User: What surface does this nanobody cover on its target, an archaeal DUF4258 domain-containing protein?

Target: MVYFTDIRPTDHYLEEHAKDVPWAEVVEIILTTKDPRKKGNKFEIEKKGYYVLFEIKEKTLYVINAKRA

Starting nanobody: QVQLVETGGGLVQPGGSLRLSCTASGFAVDADMMNWVRQAPGKGLEWLSGIDDDGNYELYADSVKGRFTISRDNAKNTLYLQMNSLQPDDTAVYFCARLHRVKPYTYRLYWGQGTQVTVSS

Predicted starting complex, target first:
Amino acid sequence: MVYFTDIRPTDHYLEEHAKDVPWAEVVEIILTTKDPRKKGNKFEIEKKGYYVLFEIKEKTLYVINAKRA
Amino acid sequence: QVQLVETGGGLVQPGGSLRLSCTASGFAVDADMMNWVRQAPGKGLEWLSGIDDDGNYELYADSVKGRFTISRDNAKNTLYLQMNSLQPDDTAVYFCARLHRVKPYTYRLYWGQGTQVTVSS
Repeated sequence: MVYFTDIRPTDHYLEEHAKDVPWAEVVEIILTTKDPRKKGNKFEIEKKGYYVLFEIKEKTLYVINAKRA
Repeated sequence: QVQLVETGGGLVQPGGSLRLSCTASGFAVDADMMNWVRQAPGKGLEWLSGIDDDGNYELYADSVKGRFTISRDNAKNTLYLQMNSLQPDDTAVYFCARLHRVKPYTYRLYWGQGTQVTVSS
């Protein structure tokens, strides 16, 4: 069964990181990564030279951070 | 209303082939990126392949490159996944998924109900 239906940024992401990494690239990285690494109650990915941090709440995936690694 | 219905799953022997279909209603299959994703028993979701809205880019996970082919038929509003050289670890429920941008920073995934593929001797 599917675990999320929406992908959205947090306010922190929009204020701090939206210009650093194209949003469509962040979404593609999240969608195409099989096993993101668990970091507490969050998940992280290093892929294509980017670092992405996200969490999932109530079937929404919230992107907290994305930056060049 | 948006619906995605997967068909074509079943039981095959190792080395066999199947073609999955995903019929869309409520939107045109070429309007958004369309994807195939699977979930093996007791495991998380694994993205397999995607095709962009104009059909110029087809993307594949390394685990299925060379064996699986994504395609679509816009006249039938249907997405396909041709699966060749199937092995037991390809056993999973296979879903098609529409990736739709509902707002500038919000993507929504619309999921089908899935079709079971079982690869076993």

Reply: It covers a strand and loop near the target's N-terminus, from Tyr3 to Pro9, and a helical surface that includes Leu14, Trp23, Val27 and Leu31. Numbering is sequential along each chain, with no antibody scheme. All structures and outcomes here are computed predictions, untested by experiment. Each trial is compared with the template, the best design so far.

User: Does Y107W push predicted affinity up or down?

Reply: Far down, in the prediction. The binder's CDR3 Tyr107 forms a backbone hydrogen bond with target Ile7 and rests against Trp23 and Val27. With tryptophan, no reliable pose emerges, perhaps because the larger ring fits poorly.

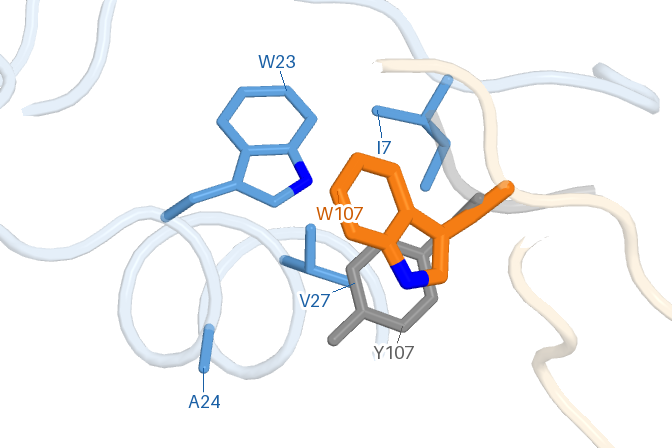
Y107W, with the old side chain gray, the new one orange, and target Ile7, Trp23 and Val27 blue. Only one of the repeated predictions is pictured each time, with dashes for its possible hydrogen bonds; the discussion ignores those that don't recur across predictions.

User: Is the L109V version expected to bind better than the template?

Reply: No, it is predicted to bind worse. Leu109 in CDR3 lies against target Phe4 and Thr5, pairing its backbone with Thr5. Valine leaves the pose uncertain; its shorter side chain may not reach far enough.

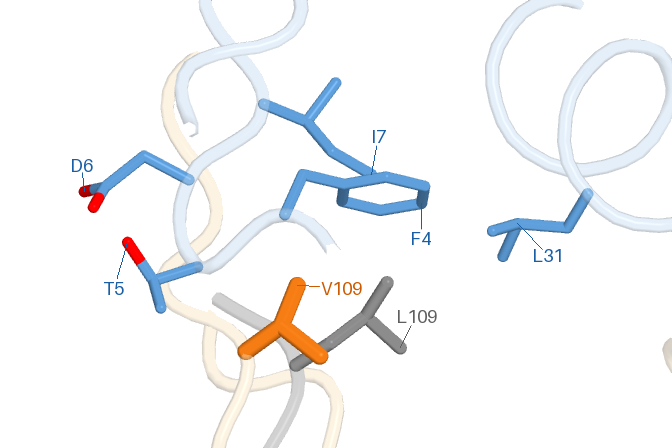
L109V beside target Phe4, Thr5 and Leu31.

User: Should L109S keep, gain or lose binding?

Reply: It is expected to lose binding. Small, polar serine probably cannot replace leucine's hydrophobic contact with target Phe4, and the binder has no dependable placement.

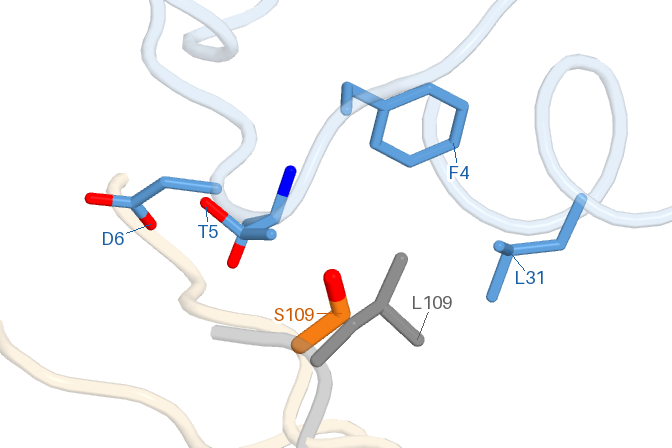
L109S near target Phe4, Thr5 and Leu31.

User: N35L: good idea or bad idea?

Reply: Bad idea; predicted binding drops. Asn35 in CDR1 only grazes target Leu31. Leucine might seem a natural partner there, but the pose becomes uncertain, and the contacts do not explain why.

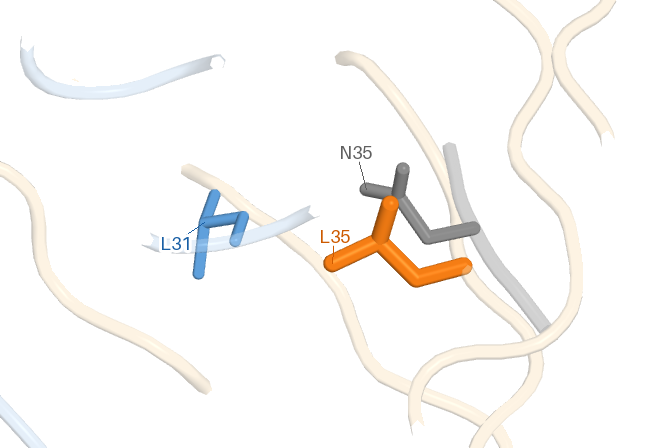
N35L next to target Leu31.

User: Does L109Y make the modelled binder stickier?

Reply: No, much less sticky, as modelled. No trustworthy pose remains. A bulky phenol ring may crowd the place where leucine meets target Phe4 and Thr5.

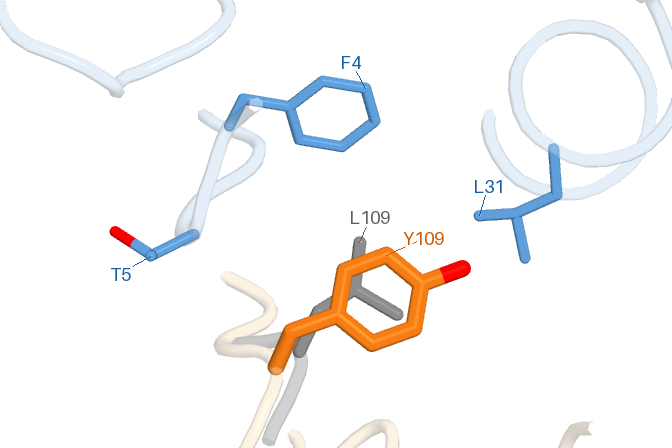
L109Y with target Phe4, Thr5 and Leu31.

User: Which way does T106R move predicted affinity?

Reply: Up, by the prediction, so it joins the template. Like threonine, this CDR3 arginine lies against target Arg8, although their positive charges now sit close together. Binder Tyr105 gains contact with target Ala18, and Tyr107 with Ile7, while binder Arg108 loses its packing against Asp6. Better seating of the neighbouring tyrosines may outweigh the repulsion.

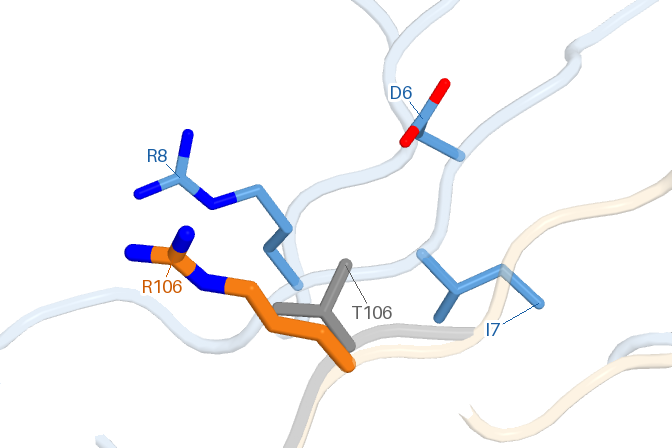
T106R alongside target Asp6, Ile7 and Arg8.

User: Is L59K+L99M+Y105D predicted to bind better than the template?

Reply: No, it is predicted to be far poorer, with no reliable pose. In the template, Leu59 in CDR2 brushes target Glu28, Leu99 in CDR3 meets Val27, and Tyr105 nestles among Pro9, Leu14, Ala18 and Trp23. Putting charged aspartate into that nonpolar patch is a plausible cause, but the substitutions cannot be separated.

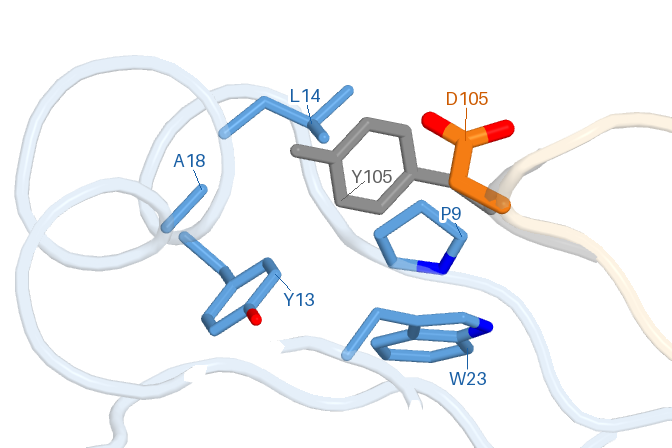
Y105D among target Pro9, Leu14, Ala18 and Trp23.

User: Is D54E+L59Y+R106I expected to keep, gain or lose binding?

Reply: It is expected to lose binding. Binder position 54 in CDR2 has no lasting contact either way, Tyr59 only skims target Glu28, and Ile106 still meets Arg8. The binder's tyrosines give up their added packing against Ala18 and Ile7, which may contribute.

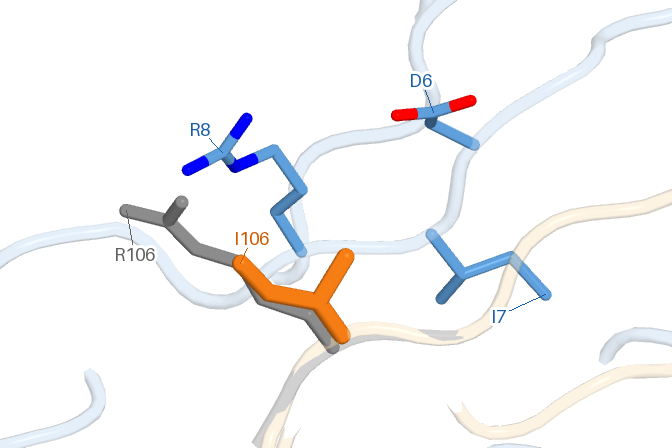
R106I beside target Asp6, Ile7 and Arg8.

User: Is L109F a good or bad idea?

Reply: Bad; computed binding falls sharply. Phenylalanine keeps leucine's contacts with target Phe4 and Thr5 and also reaches Leu31, but binder Leu99 comes away from Val27. The ring may gain its extra contact at the expense of the surrounding fit.

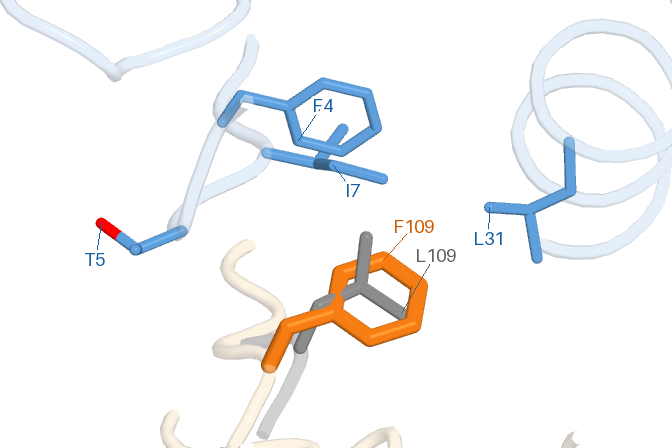
L109F near target Phe4, Thr5 and Leu31.

User: Does N35L+Y105W+Y107W make the modelled binder stickier?

Reply: No, it is predicted to be less sticky. Leu35 hardly reaches target Leu31. Trp105 loses Ala18, and Trp107 keeps the backbone bond to Ile7 but loses the packing there. Binder Leu99 also leaves Val27, while Arg108 regains packing against Asp6. The larger rings may seat CDR3 less well, though no substitution is isolated here.

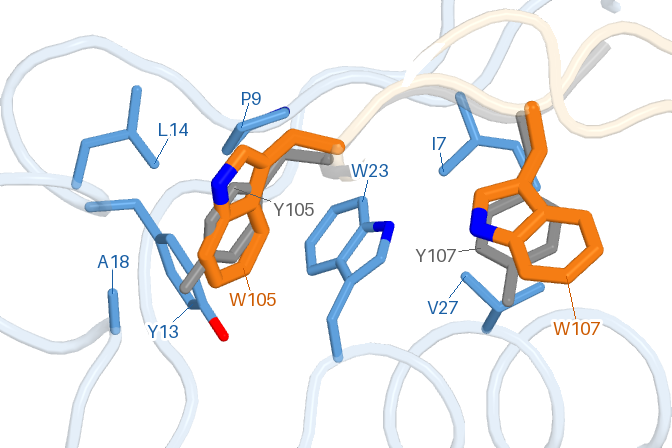
Y105W+Y107W with target Ile7, Pro9, Ala18, Trp23 and Val27.

User: Does L59Y alone raise or lower predicted affinity?

Reply: It lowers predicted affinity. Leucine and tyrosine both merely brush target Glu28, and binder Arg108 gains packing against Asp6, so the contacts leave this loss unexplained.

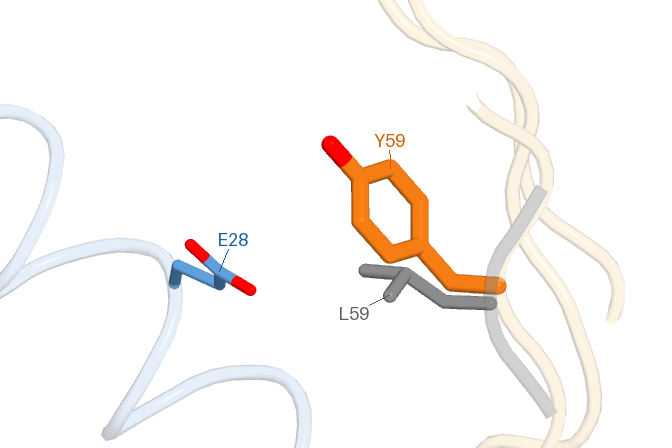
L59Y next to target Glu28.

User: Should A28L+L59Y+R106V bind better than the template?

Reply: No, it is a poorer binder as modelled. Binder position 28 in CDR1 makes no stable contact before or after, and Tyr59 now makes none. Val106 still meets target Arg8; binder Arg108 gains packing against Asp6, while Tyr107 loses it against Ile7. L59Y, unfavorable alone, may account for some of the drop.

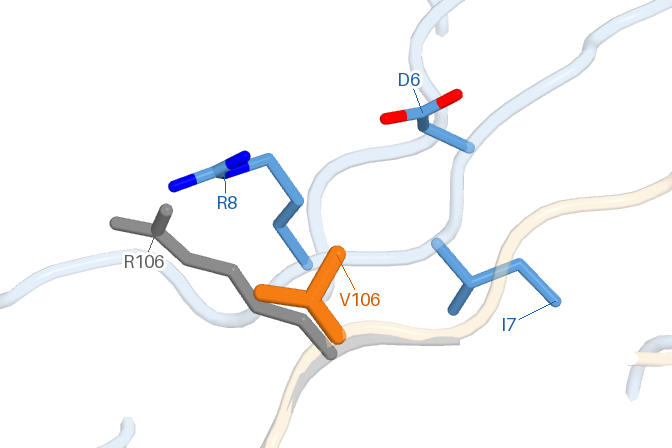
R106V alongside target Asp6, Ile7 and Arg8.

User: Would D53G keep, gain or lose binding?

Reply: It is predicted to gain binding, and the template now carries D53G+T106R. Neither residue at this CDR2 position holds onto the target. Elsewhere, framework Val37 and Trp111 pick up target Met1, while framework Glu46 leaves Lys34. Any benefit seems indirect, perhaps from glycine's backbone freedom or the removal of a charge.

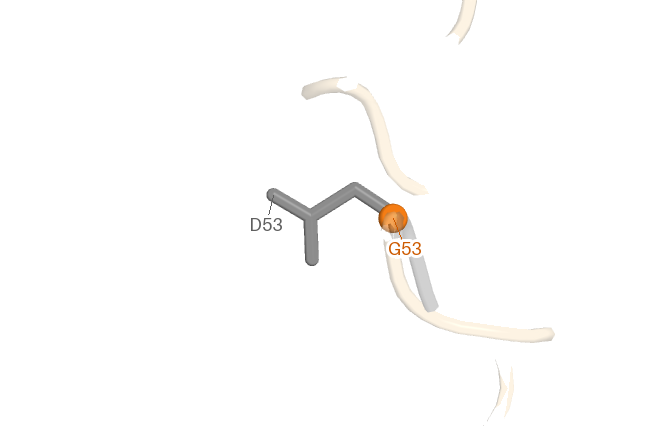
D53G, with no target residue close enough to be drawn.

User: Y105F+Y107F+L109T: good idea or bad?

Reply: Bad; predicted binding drops steeply, and the pose is unresolved. Both rings that meet target Trp23 lose their hydroxyls, and threonine replaces a leucine that now touches Phe4, Thr5 and Leu31. The valine and serine results make L109T a suspect, but the hydroxyls may matter too.

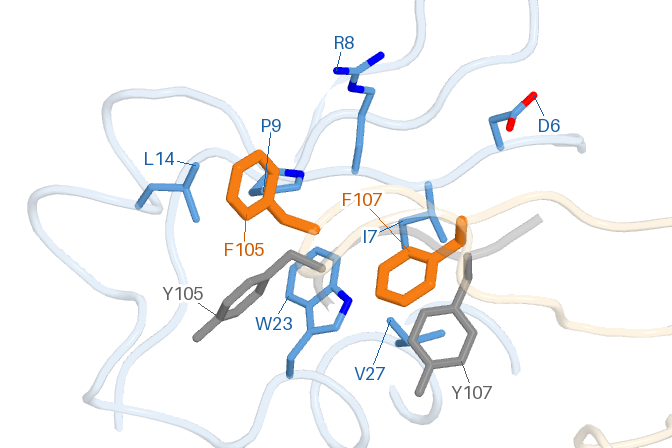
Y105F+Y107F laid onto the earlier design's pose, with target Ile7, Pro9, Trp23 and Val27.

User: Does R106V alone make the modelled binder stickier?

Reply: No, about equally sticky in the prediction, so the template stays. Here Arg106 forms a salt bridge with target Asp6 while sitting near the like charge of Arg8. Valine keeps the Arg8 packing and removes both attraction and repulsion, which may cancel. Binder Tyr105 trades its Ala18 contact for a backbone hydrogen bond to Trp23, and Arg108 gains packing against Asp6.

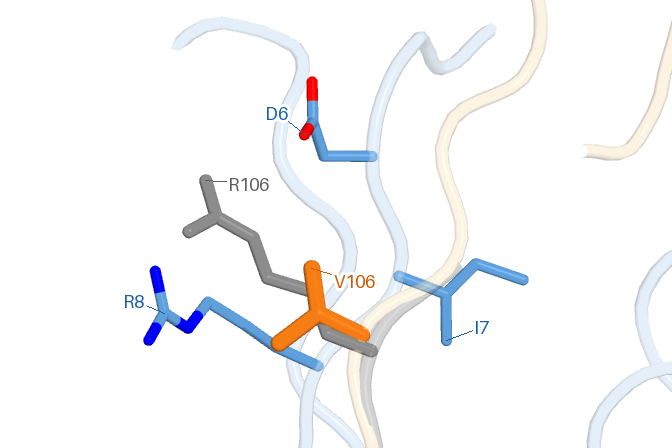
R106V near target Asp6, Ile7 and Arg8.

User: Does N35Y+R101L+R106I send predicted affinity up or down?

Reply: Up, as computed, and all three enter the template. Tyr35 presses against target Leu31, which asparagine scarcely reaches. Leu101 in CDR3 gives up arginine's faint touch on Trp23, and Ile106 meets Arg8 without the repulsion or the Asp6 salt bridge. Binder Tyr105 gains a backbone hydrogen bond to Trp23, while Val37, Trp47 and Leu99 lose target Met1, Thr32 and Val27, respectively. The new packing at 35 may help, but no single substitution can take the credit.

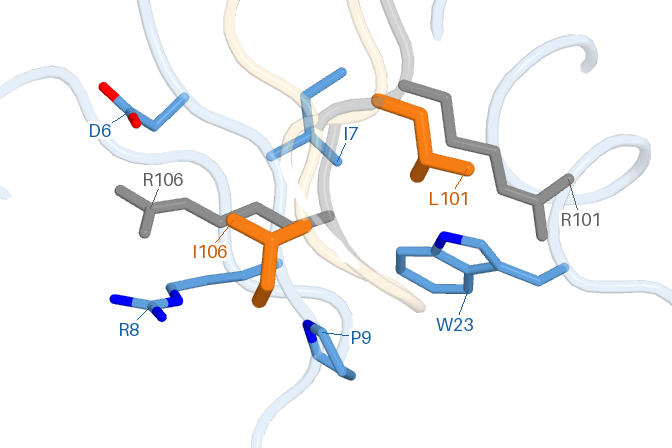
R101L+R106I with target Asp6, Arg8, Pro9 and Trp23.

User: Is the Y105R version expected to beat the template?

Reply: No, its predicted binding is poorer. Arginine keeps target Pro9 and Trp23, including the backbone bond, but loses Leu14 and Ala18. Although binder Arg108 gains packing against Asp6, a flexible, charged chain probably covers the nonpolar patch less well than a ring.

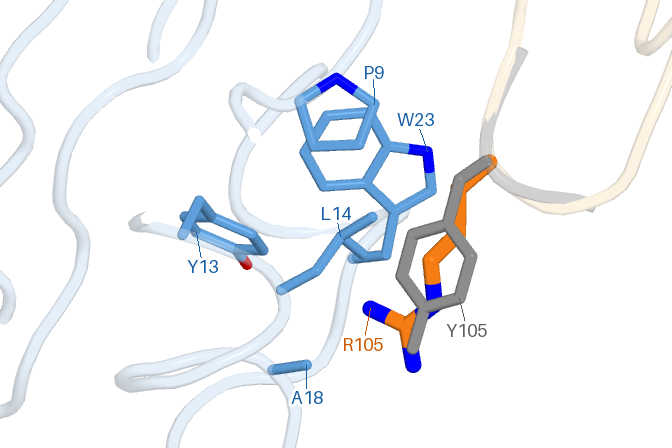
Y105R among target Pro9, Leu14, Ala18 and Trp23.

User: Is I106P likely to keep, gain or lose binding?

Reply: It is predicted to lose a great deal. The pose shifts, proline leaves target Arg8 and only grazes Trp23, and binder Tyr105 loses Ala18. Proline's constrained backbone may distort the stretch of CDR3 that pairs with the target strand.

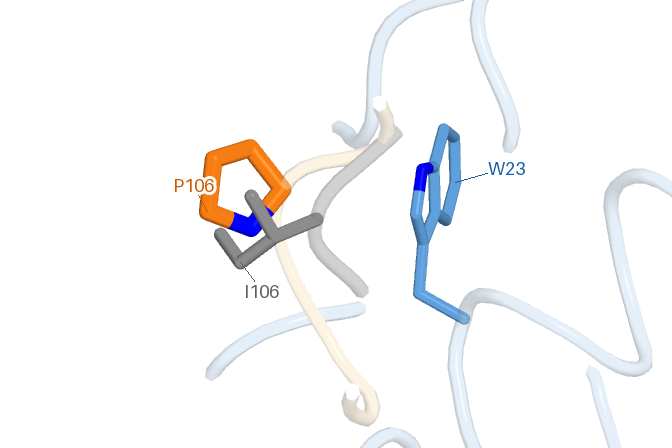
I106P beside target Trp23, with the old binder laid onto the new pose.

User: Which design is best overall?

Reply: The one carrying N35Y+D53G+R101L+T106I relative to the start. It is predicted to bind far better than the starting nanobody, with a confidently modelled interface.

Its sequence: QVQLVETGGGLVQPGGSLRLSCTASGFAVDADMMYWVRQAPGKGLEWLSGIDGDGNYELYADSVKGRFTISRDNAKNTLYLQMNSLQPDDTAVYFCARLHLVKPYIYRLYWGQGTQVTVSS

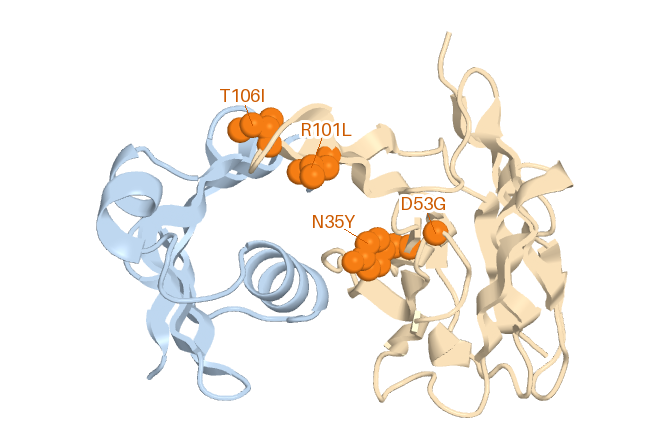
The whole final complex, target pale blue and binder pale orange, with side chains that differ from the start as orange spheres.

User: What does this target want from a binder?

Reply: The predictions favor a CDR3 whose backbone pairs with target Ile7 and Thr5 through binder positions 107 and 109. They favor tyrosine at 105 for the patch of Pro9, Leu14, Ala18 and Trp23, tyrosine at 107 against Trp23 and Val27, and leucine at 109 against Phe4. Binder position 106, beside target Arg8, is more permissive: arginine, valine or isoleucine can serve, depending on the rest of the design.

Around that core, binder Arg108 forms a salt bridge with target Asp6, Tyr35 and Trp47 cover Leu31, Tyr57 and Leu59 meet Glu28, and Leu45 and Trp111 lie against Tyr3. Most of these supporting positions are not varied here, so their preferences are less certain. Away from the interface, glycine is favored over aspartate at binder position 53.

The predictions argue against smaller or aromatic residues at 109, tryptophan at 107, charge at 105, proline at 106, leucine at 35 and tyrosine at 59.